# A nanobody against a DUF3240 domain-containing protein

Let's begin with a methionine. It sits on a helix of our target, a DUF3240 domain-containing protein from Gammaproteobacteria, offering a greasy side chain among arginines and glutamates. Every structure and verdict here comes from computation, and no affinity has been measured.

Here is the target: MNENPLVQLTLAYPRPAERQLLADLLEIDPDLAGFTTLHAEGHGHGFARASVQEQVSGRAERALLLAVLPEDSARRLVEGLRMRLPSPEIAYWMSPIIEFGRIVE

And here is the starting nanobody: QVQLQESGGGLVQAGGSLRLSCAASGRTSSIIVMGWFRQAPGKEREFVAAILANGSVTKYVDSVKGRFTISRDNSKNTVYLEMNSLKPEDTAVYYCGAITPGSNSSNFEARFGYWGQGTQVTVSS

Predicted starting complex, target first:
Amino acid sequence: MNENPLVQLTLAYPRPAERQLLADLLEIDPDLAGFTTLHAEGHGHGFARASVQEQVSGRAERALLLAVLPEDSARRLVEGLRMRLPSPEIAYWMSPIIEFGRIVE
Amino acid sequence: QVQLQESGGGLVQAGGSLRLSCAASGRTSSIIVMGWFRQAPGKEREFVAAILANGSVTKYVDSVKGRFTISRDNSKNTVYLEMNSLKPEDTAVYYCGAITPGSNSSNFEARFGYWGQGTQVTVSS
């Protein structure tokens, strides 16, 4: 239980890459339970500097993928992505989860 | 703490084959990636191949693609490197390495925190 606590894994990536990213995640972890994606707009220096095309277009279409899963699983997904698709345009972070549950059990 | 032990090195003629093994012990459940690196005399250590702990993803340096295969036996915490069509330039000490949680380096090789002692592979022409 405490050896492998739940975390929220967040991936931030260019919106056009979403289909390939999802396919890669399922190949890395076929049992990936569930996640939510959000459409977003990227602002600031980090994403603009990572893409010359985004500099020319003036805006970056981004997406976020959010998943709650055991820490070991999240770290395996990240390393799998680094091995399979090293991309400077994909960022991630992990947040500790205080509590996760469903309203009706 | 993880311990790694390589085996299977030796002398082989060009065109021959060898199979290296790396057995992991200790806190093996913390291992995320296992991989092989090699170092020839007077050269820097270079990446050869890696495999994700669940076996789902592999990665190879271009010079060994199609000739080397990395695989894992999860029941034995052992990773294998099948080396075929060996060339004299494959001569090196081969090291097994492992990534565990705790490294934030963007450099792939730098994330490997545990290493075996190395096993010599010599390919004669």

Numbering is sequential along each chain, with no antibody scheme. That methionine is target M83, and binder V33, V57, K59 and F108 gather around it. Binder L52 lies across target R76, E79 and G80, while binder R111 forms a salt bridge with E79. All mutations are in the binder, and each variant is built on the best design so far, the incumbent.

## I32L/A50L/N54D

Judged against the incumbent, I32L/A50L/N54D confers greatly diminished predicted binding. I32 in CDR1 rests against target R75 and E79. In CDR2, A50 grazes target M83 and N54 hydrogen-bonds to the backbone of target I28. Aspartate lacks asparagine's donor group, and leucine may crowd M83, but the variant has no reliable placement on the target to check either idea against.

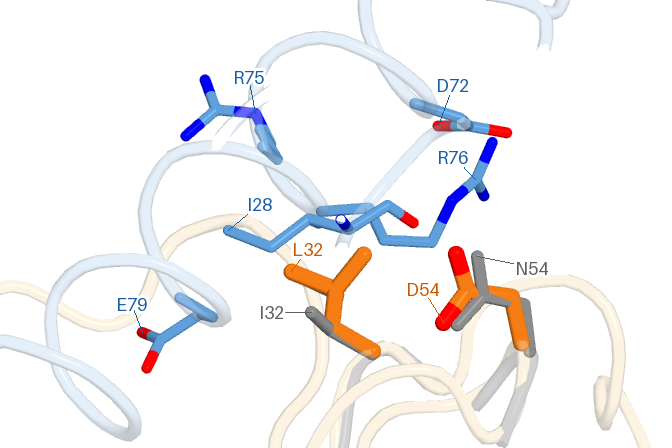
I32L and N54D, laid onto the earlier design's pose near target I28, R75, R76 and E79, with old side chains gray, new ones orange and target residues blue. Only one of the repeated predictions is pictured each time, with dashes for its possible hydrogen bonds; some don't hold up in repeat predictions, and the text doesn't count them.

## L52V/S56H/K59R

Now take L52V/S56H/K59R, all in CDR2. The prediction: much weaker binding. Valine shortens the side chain spanning target R76, E79 and G80, histidine replaces a serine bonded to the target's I28 backbone, and arginine puts a broader tip beside target M83. The complex becomes uncertain, and we cannot separate the three effects.

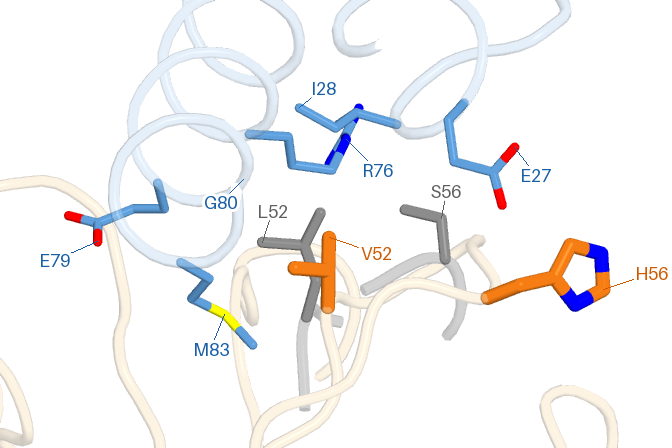
L52V and S56H with target I28, R76, E79, G80 and M83.

## I32T/V33I/T58V

With I32T/V33I/T58V in place, the binder is predicted to fall far behind the incumbent. Threonine offers less hydrocarbon to target R75 and E79, and isoleucine adds bulk where V33 meets target E79 and M83. T58 only brushes M83. The changes look mild, yet no dependable binding mode emerges.

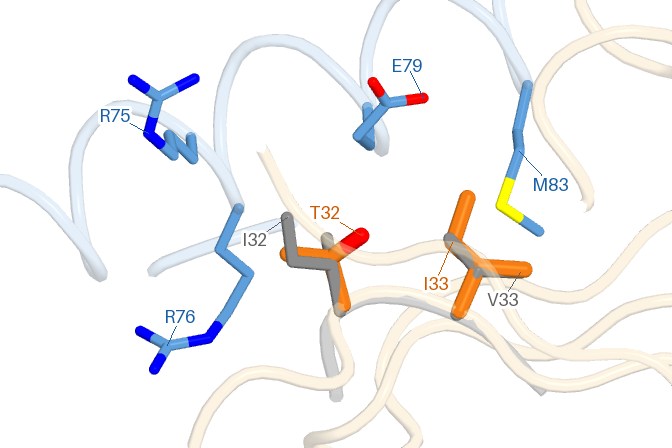
I32T and V33I beside target R75, R76, E79 and M83.

## A50Y/V57D

Against the incumbent, A50Y/V57D brings a large drop in predicted binding. V57 nestles among target I28, M83 and R84, a largely nonpolar setting that probably suits a carboxylate poorly. Tyrosine also demands far more room near M83 than alanine does. Either could explain why the model cannot settle on a complex.

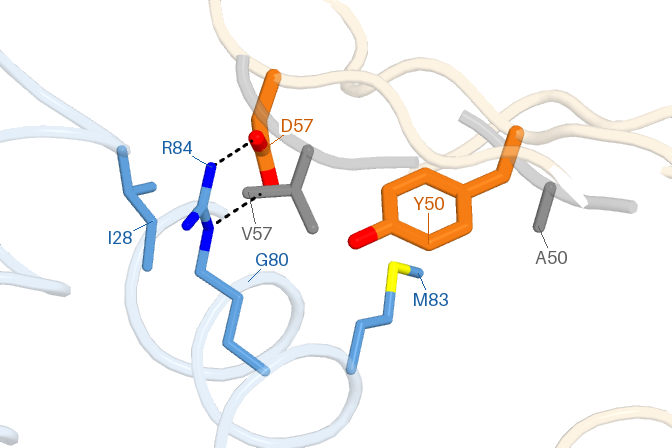
A50Y and V57D with target I28, G80, M83 and R84.

## L52F/R111H

For L52F/R111H, the computed call is sharply reduced binding. A rigid ring replaces the leucine lying over target G80. In CDR3, the shorter, mostly neutral histidine is unlikely to reproduce R111's salt bridge to target E79. The docking is too uncertain to apportion the loss.

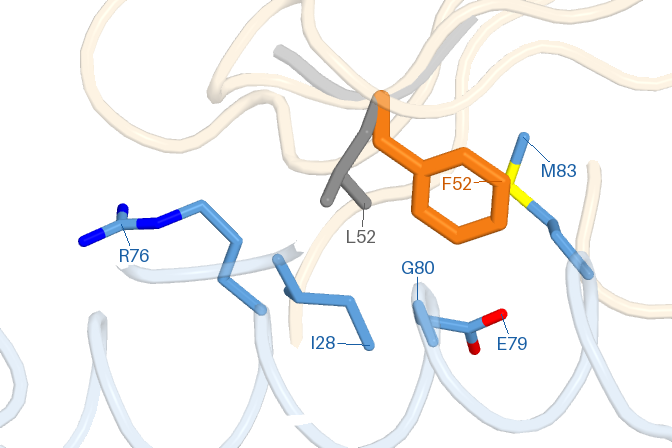
L52F, laid onto the earlier design's pose, near target R76, E79, G80 and M83.

## S56M/T58W/R111I

Carrying S56M/T58W/R111I, the binder appears in the model to underperform the incumbent badly. Two small polar residues, near target I28 and M83, become large and greasy, and isoleucine has no charge to offer target E79. We get no trustworthy complex, so the added hydrophobic surface does not seem to compensate.

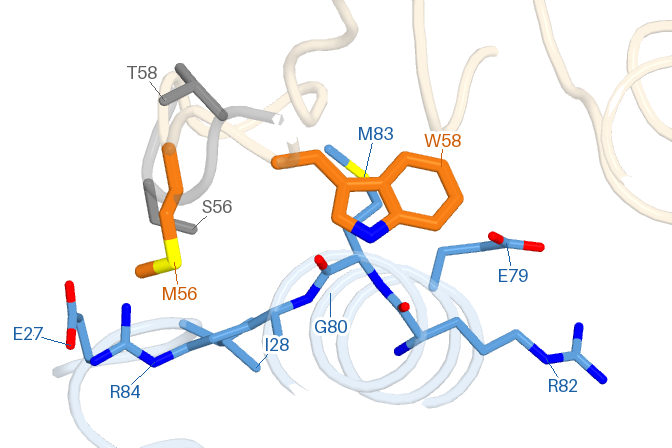
S56M and T58W, laid onto the earlier design's pose, near target E27, I28, M83 and R84.

## I99V/A110E

Set beside the incumbent, I99V/A110E confers essentially no change in predicted binding. Both sit in CDR3. Valine, one carbon shorter, only skims target E79 where isoleucine leans on it, and position 110 makes no lasting contact either way. The pair seems tolerated, but we keep the starting design.

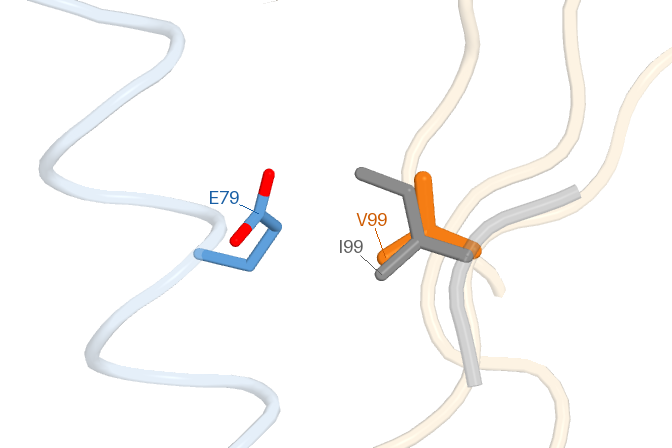
I99V next to target E79.

## N54E

Consider N54E on its own. The prediction: enhanced binding. Glutamate gives up the hydrogen bond to target I28 and forms a salt bridge with target R76. Binder S56 lets go of I28 and V57 of M83, while binder L52 reaches M83 and S106 gains a backbone hydrogen bond to target R82. The charge pair plausibly helps pay for this rearrangement. N54E becomes the incumbent.

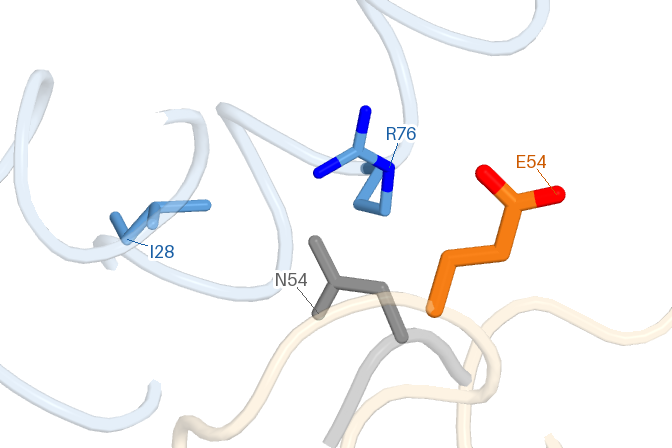
N54E with target I28 and R76.

## I32L/P101K/G102D

With I32L/P101K/G102D in place, the binder is predicted to outbind the incumbent. In CDR3, K101 keeps the proline's contact with target R75 and adds a salt bridge to target D72. L32 holds target R75 and E79 but loses R76, and position 102 stays off the interface. The new bridge is the likeliest explanation, though nothing isolates it. All three mutations carry forward.

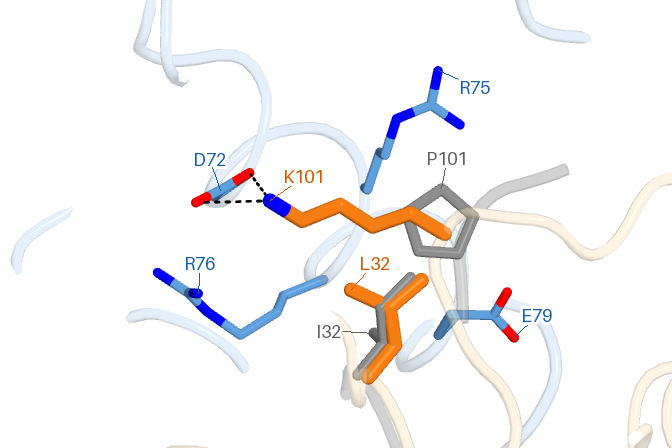
I32L and P101K with target D72, R75, R76 and E79.

## E54N

Judged against this incumbent, the reversion E54N leaves predicted binding about the same. The bridge to target R76 goes, as does binder V57's contact with target E27. In return, N54 and S56 both bond to the target's I28 backbone again, and L52 regains R76. In this background the two arrangements seem an even trade, so E54 stays.

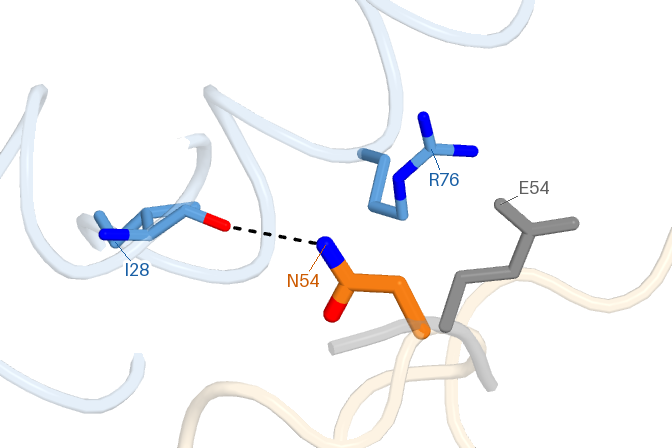
E54N beside target I28 and R76.

## I51L/I99L

Here are two isomer swaps, I51L/I99L. The computed call: much weaker binding. Position 51 still grazes target M83, and position 99 still meets target E79. Elsewhere, binder R111 loses its snug fit against target E79 and R82, and V57 leaves target E27, although L52 gains R76 and V57 gains M83. Altered branching may unsettle R111, but the contacts only partly explain so large a loss.

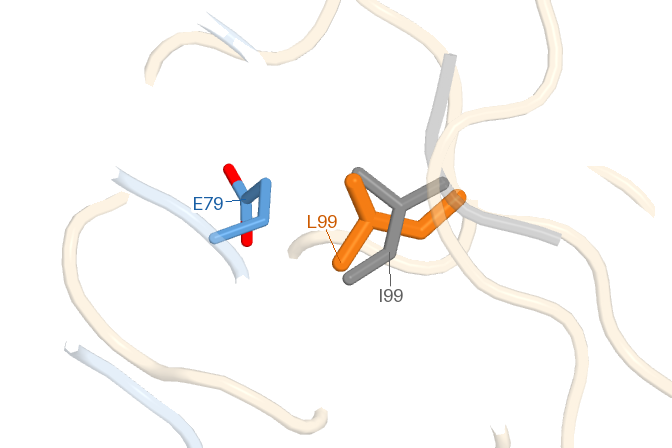
I99L against target E79.

## A53S/E54N

With A53S/E54N, the binder appears in the model to outbind the incumbent. S53 lightly touches target R76, where alanine has no regular contact, and N54 and S56 recover their bonds to target I28. Since E54N alone is neutral on the same incumbent, the gain points to the serine, at least alongside N54. Its faint contact hardly explains that; perhaps it steadies CDR2. We carry both forward.

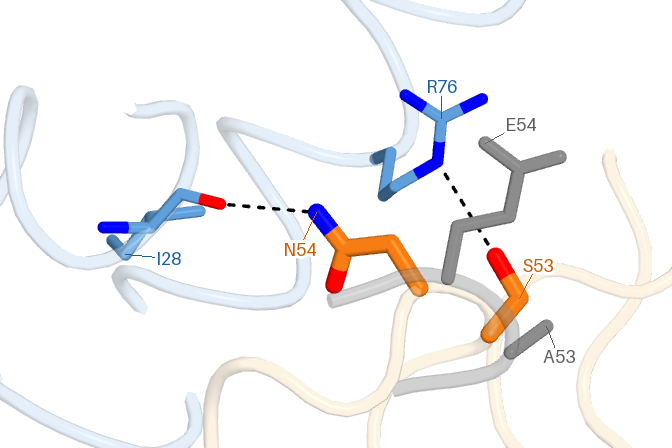
A53S and E54N with target I28 and R76.

## A50V/L52E/F108R

Compared with the incumbent, A50V/L52E/F108R confers far poorer predicted binding. L52 and CDR3's F108 both cover target M83, and both become charged, while valine adds bulk nearby. E52 would also sit close to target E79. Burying those charges is probably costly, and no credible pose remains.

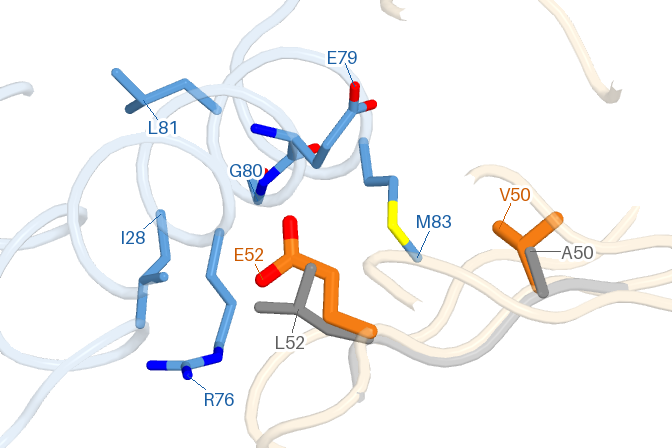
A50V and L52E, laid onto the earlier design's pose, near target R76, E79, G80 and M83.

## R111W

Take R111W alone. The prediction: greatly reduced binding. Tryptophan still lies against target R82, and it removes the like-charge pairing there. But the salt bridge and close contact with target E79 disappear, and binder I99 loses E79 too. I infer that holding this glutamate is worth much more than relieving the repulsion.

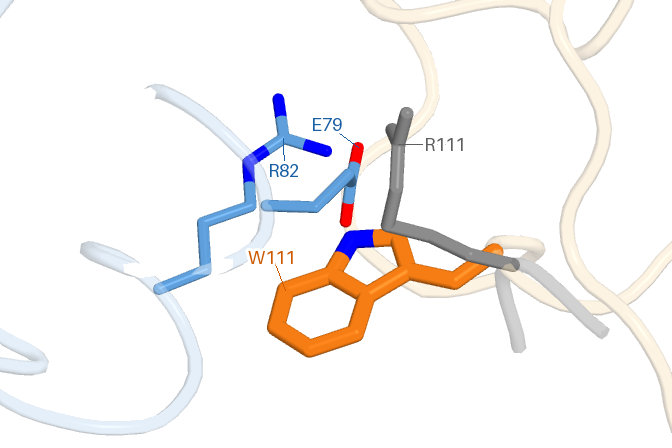
R111W with target E79 and R82.

## A50W

With A50W in place, the binder is expected to bind far less well than the incumbent. Tryptophan makes full contact with target M83, which alanine only grazes, but binder V33 and F108 both lose their hold on it. The ring seems to fill space the methionine needs, consistent with the predicted losses in the variants carrying leucine, tyrosine or valine here.

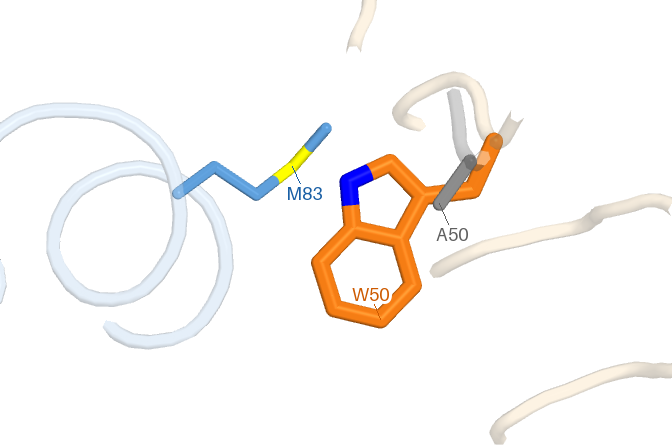
A50W against target M83.

## V57T

Judged against the incumbent, V57T makes little difference to predicted binding. Threonine keeps valine's branched shape and its contacts with target M83 and R84, losing only I28. A hydroxyl appears acceptable here, though it gains nothing, and V57 stays.

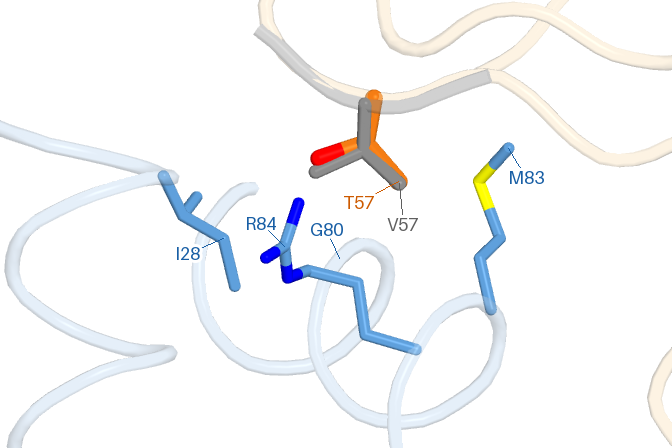
V57T among target I28, G80, M83 and R84.

## L52S/R111A

For L52S/R111A, the computed call is a steep fall in binding. Serine is too small to span target R76, E79, G80 and M83 as leucine does, and alanine cannot bridge to E79. With both side chains cut back, the model finds no convincing way to seat the binder.

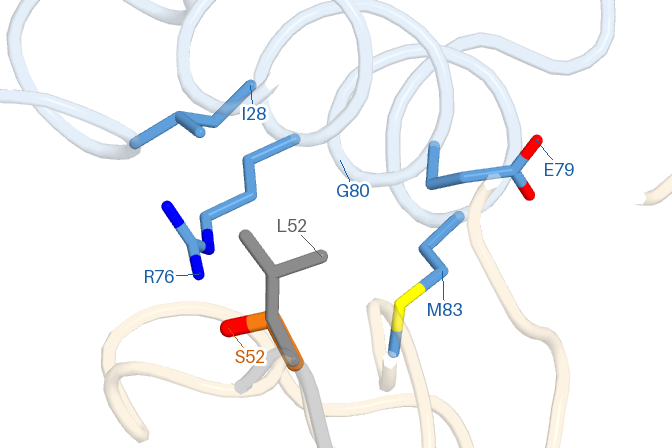
L52S with target R76, E79, G80 and M83.

## I51L/L52F

Bearing I51L/L52F, the binder is predicted to trail the incumbent by a wide margin, and its placement is unreliable. Phenylalanine may fit poorly where leucine lies close over target G80. But I51L, at the fringe of target M83, also appears in another variant with a large loss, so we cannot single out the ring.

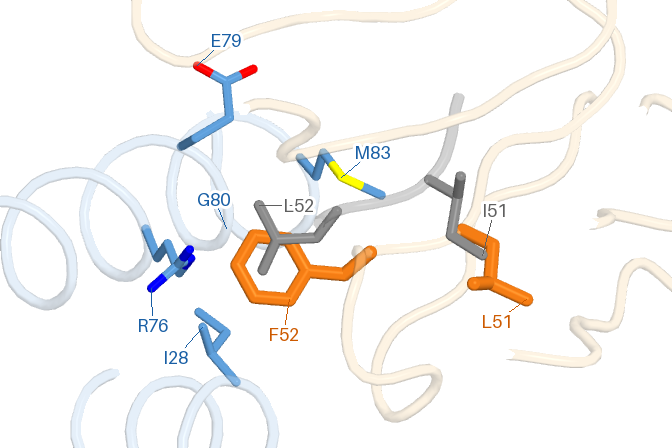
I51L and L52F near target R76, E79, G80 and M83.

## I99F/S106V/R111Y

Relative to the incumbent, I99F/S106V/R111Y confers much diminished predicted binding. Two aromatic rings replace CDR3 side chains that hold target E79, and valine replaces a serine just brushing target R82. No firm pose results. Losing the salt bridge is a likely contributor, as R111W suggests.

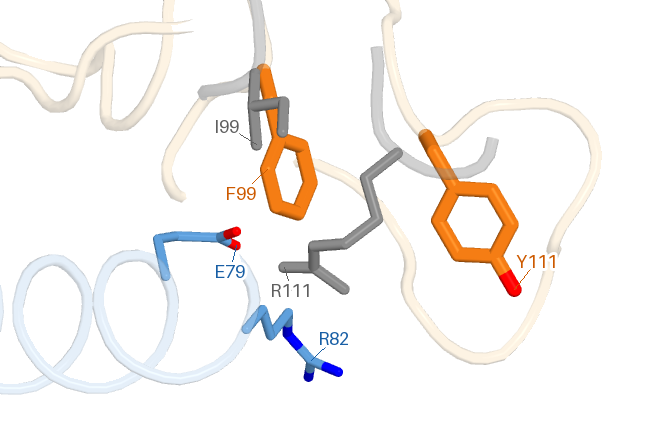
I99F and R111Y, laid onto the earlier design's pose, with target E79 and R82.

## What this target wants

The best design overall comes from the A53S/E54N variant and differs from the start by I32L/A53S/P101K/G102D. It is predicted to bind far better than the start, with moderate confidence in the modelled interface.

Its sequence is: QVQLQESGGGLVQAGGSLRLSCAASGRTSSILVMGWFRQAPGKEREFVAAILSNGSVTKYVDSVKGRFTISRDNSKNTVYLEMNSLKPEDTAVYYCGAITKDSNSSNFEARFGYWGQGTQVTVSS

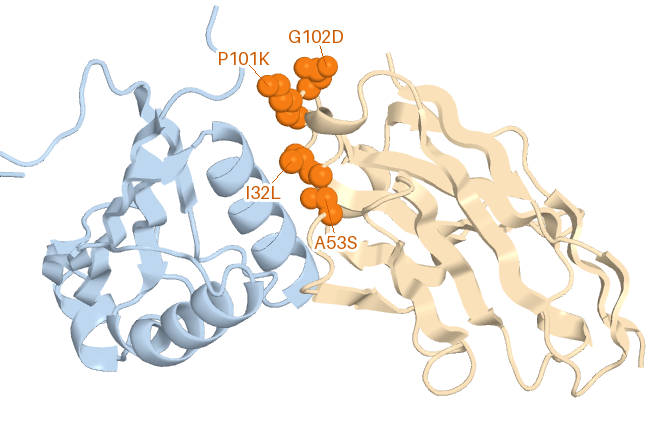
The whole final complex, target pale blue and binder pale orange, with side chains that differ from the start as orange spheres.

The predictions favor a fitted, mostly hydrophobic surround for target M83, made by binder V33, L52, V57, F108 and the stem of K59. They favor a small alanine at binder position 50 and leucine at 52, although L52 is never changed alone. Position 57 tolerates threonine.

Around that center, they favor positive charges facing the target's acids. Binder R111 pairs with E79, which L32 and I99 also flank, and binder K101 pairs with D72, though its benefit is seen only together with two other mutations. In CDR2, they favor small polar side chains: S53 near target R76, with N54 and S56 bonding to the target's I28 backbone. Glutamate at 54, bridging to R76, is a workable alternative.

What they disfavor most clearly is bulk at position 50 and giving up the arginine at 111. With less certainty, they also argue against new charges at 52, 57 or 108, and against assuming that leucine can stand in for isoleucine at 51 and 99.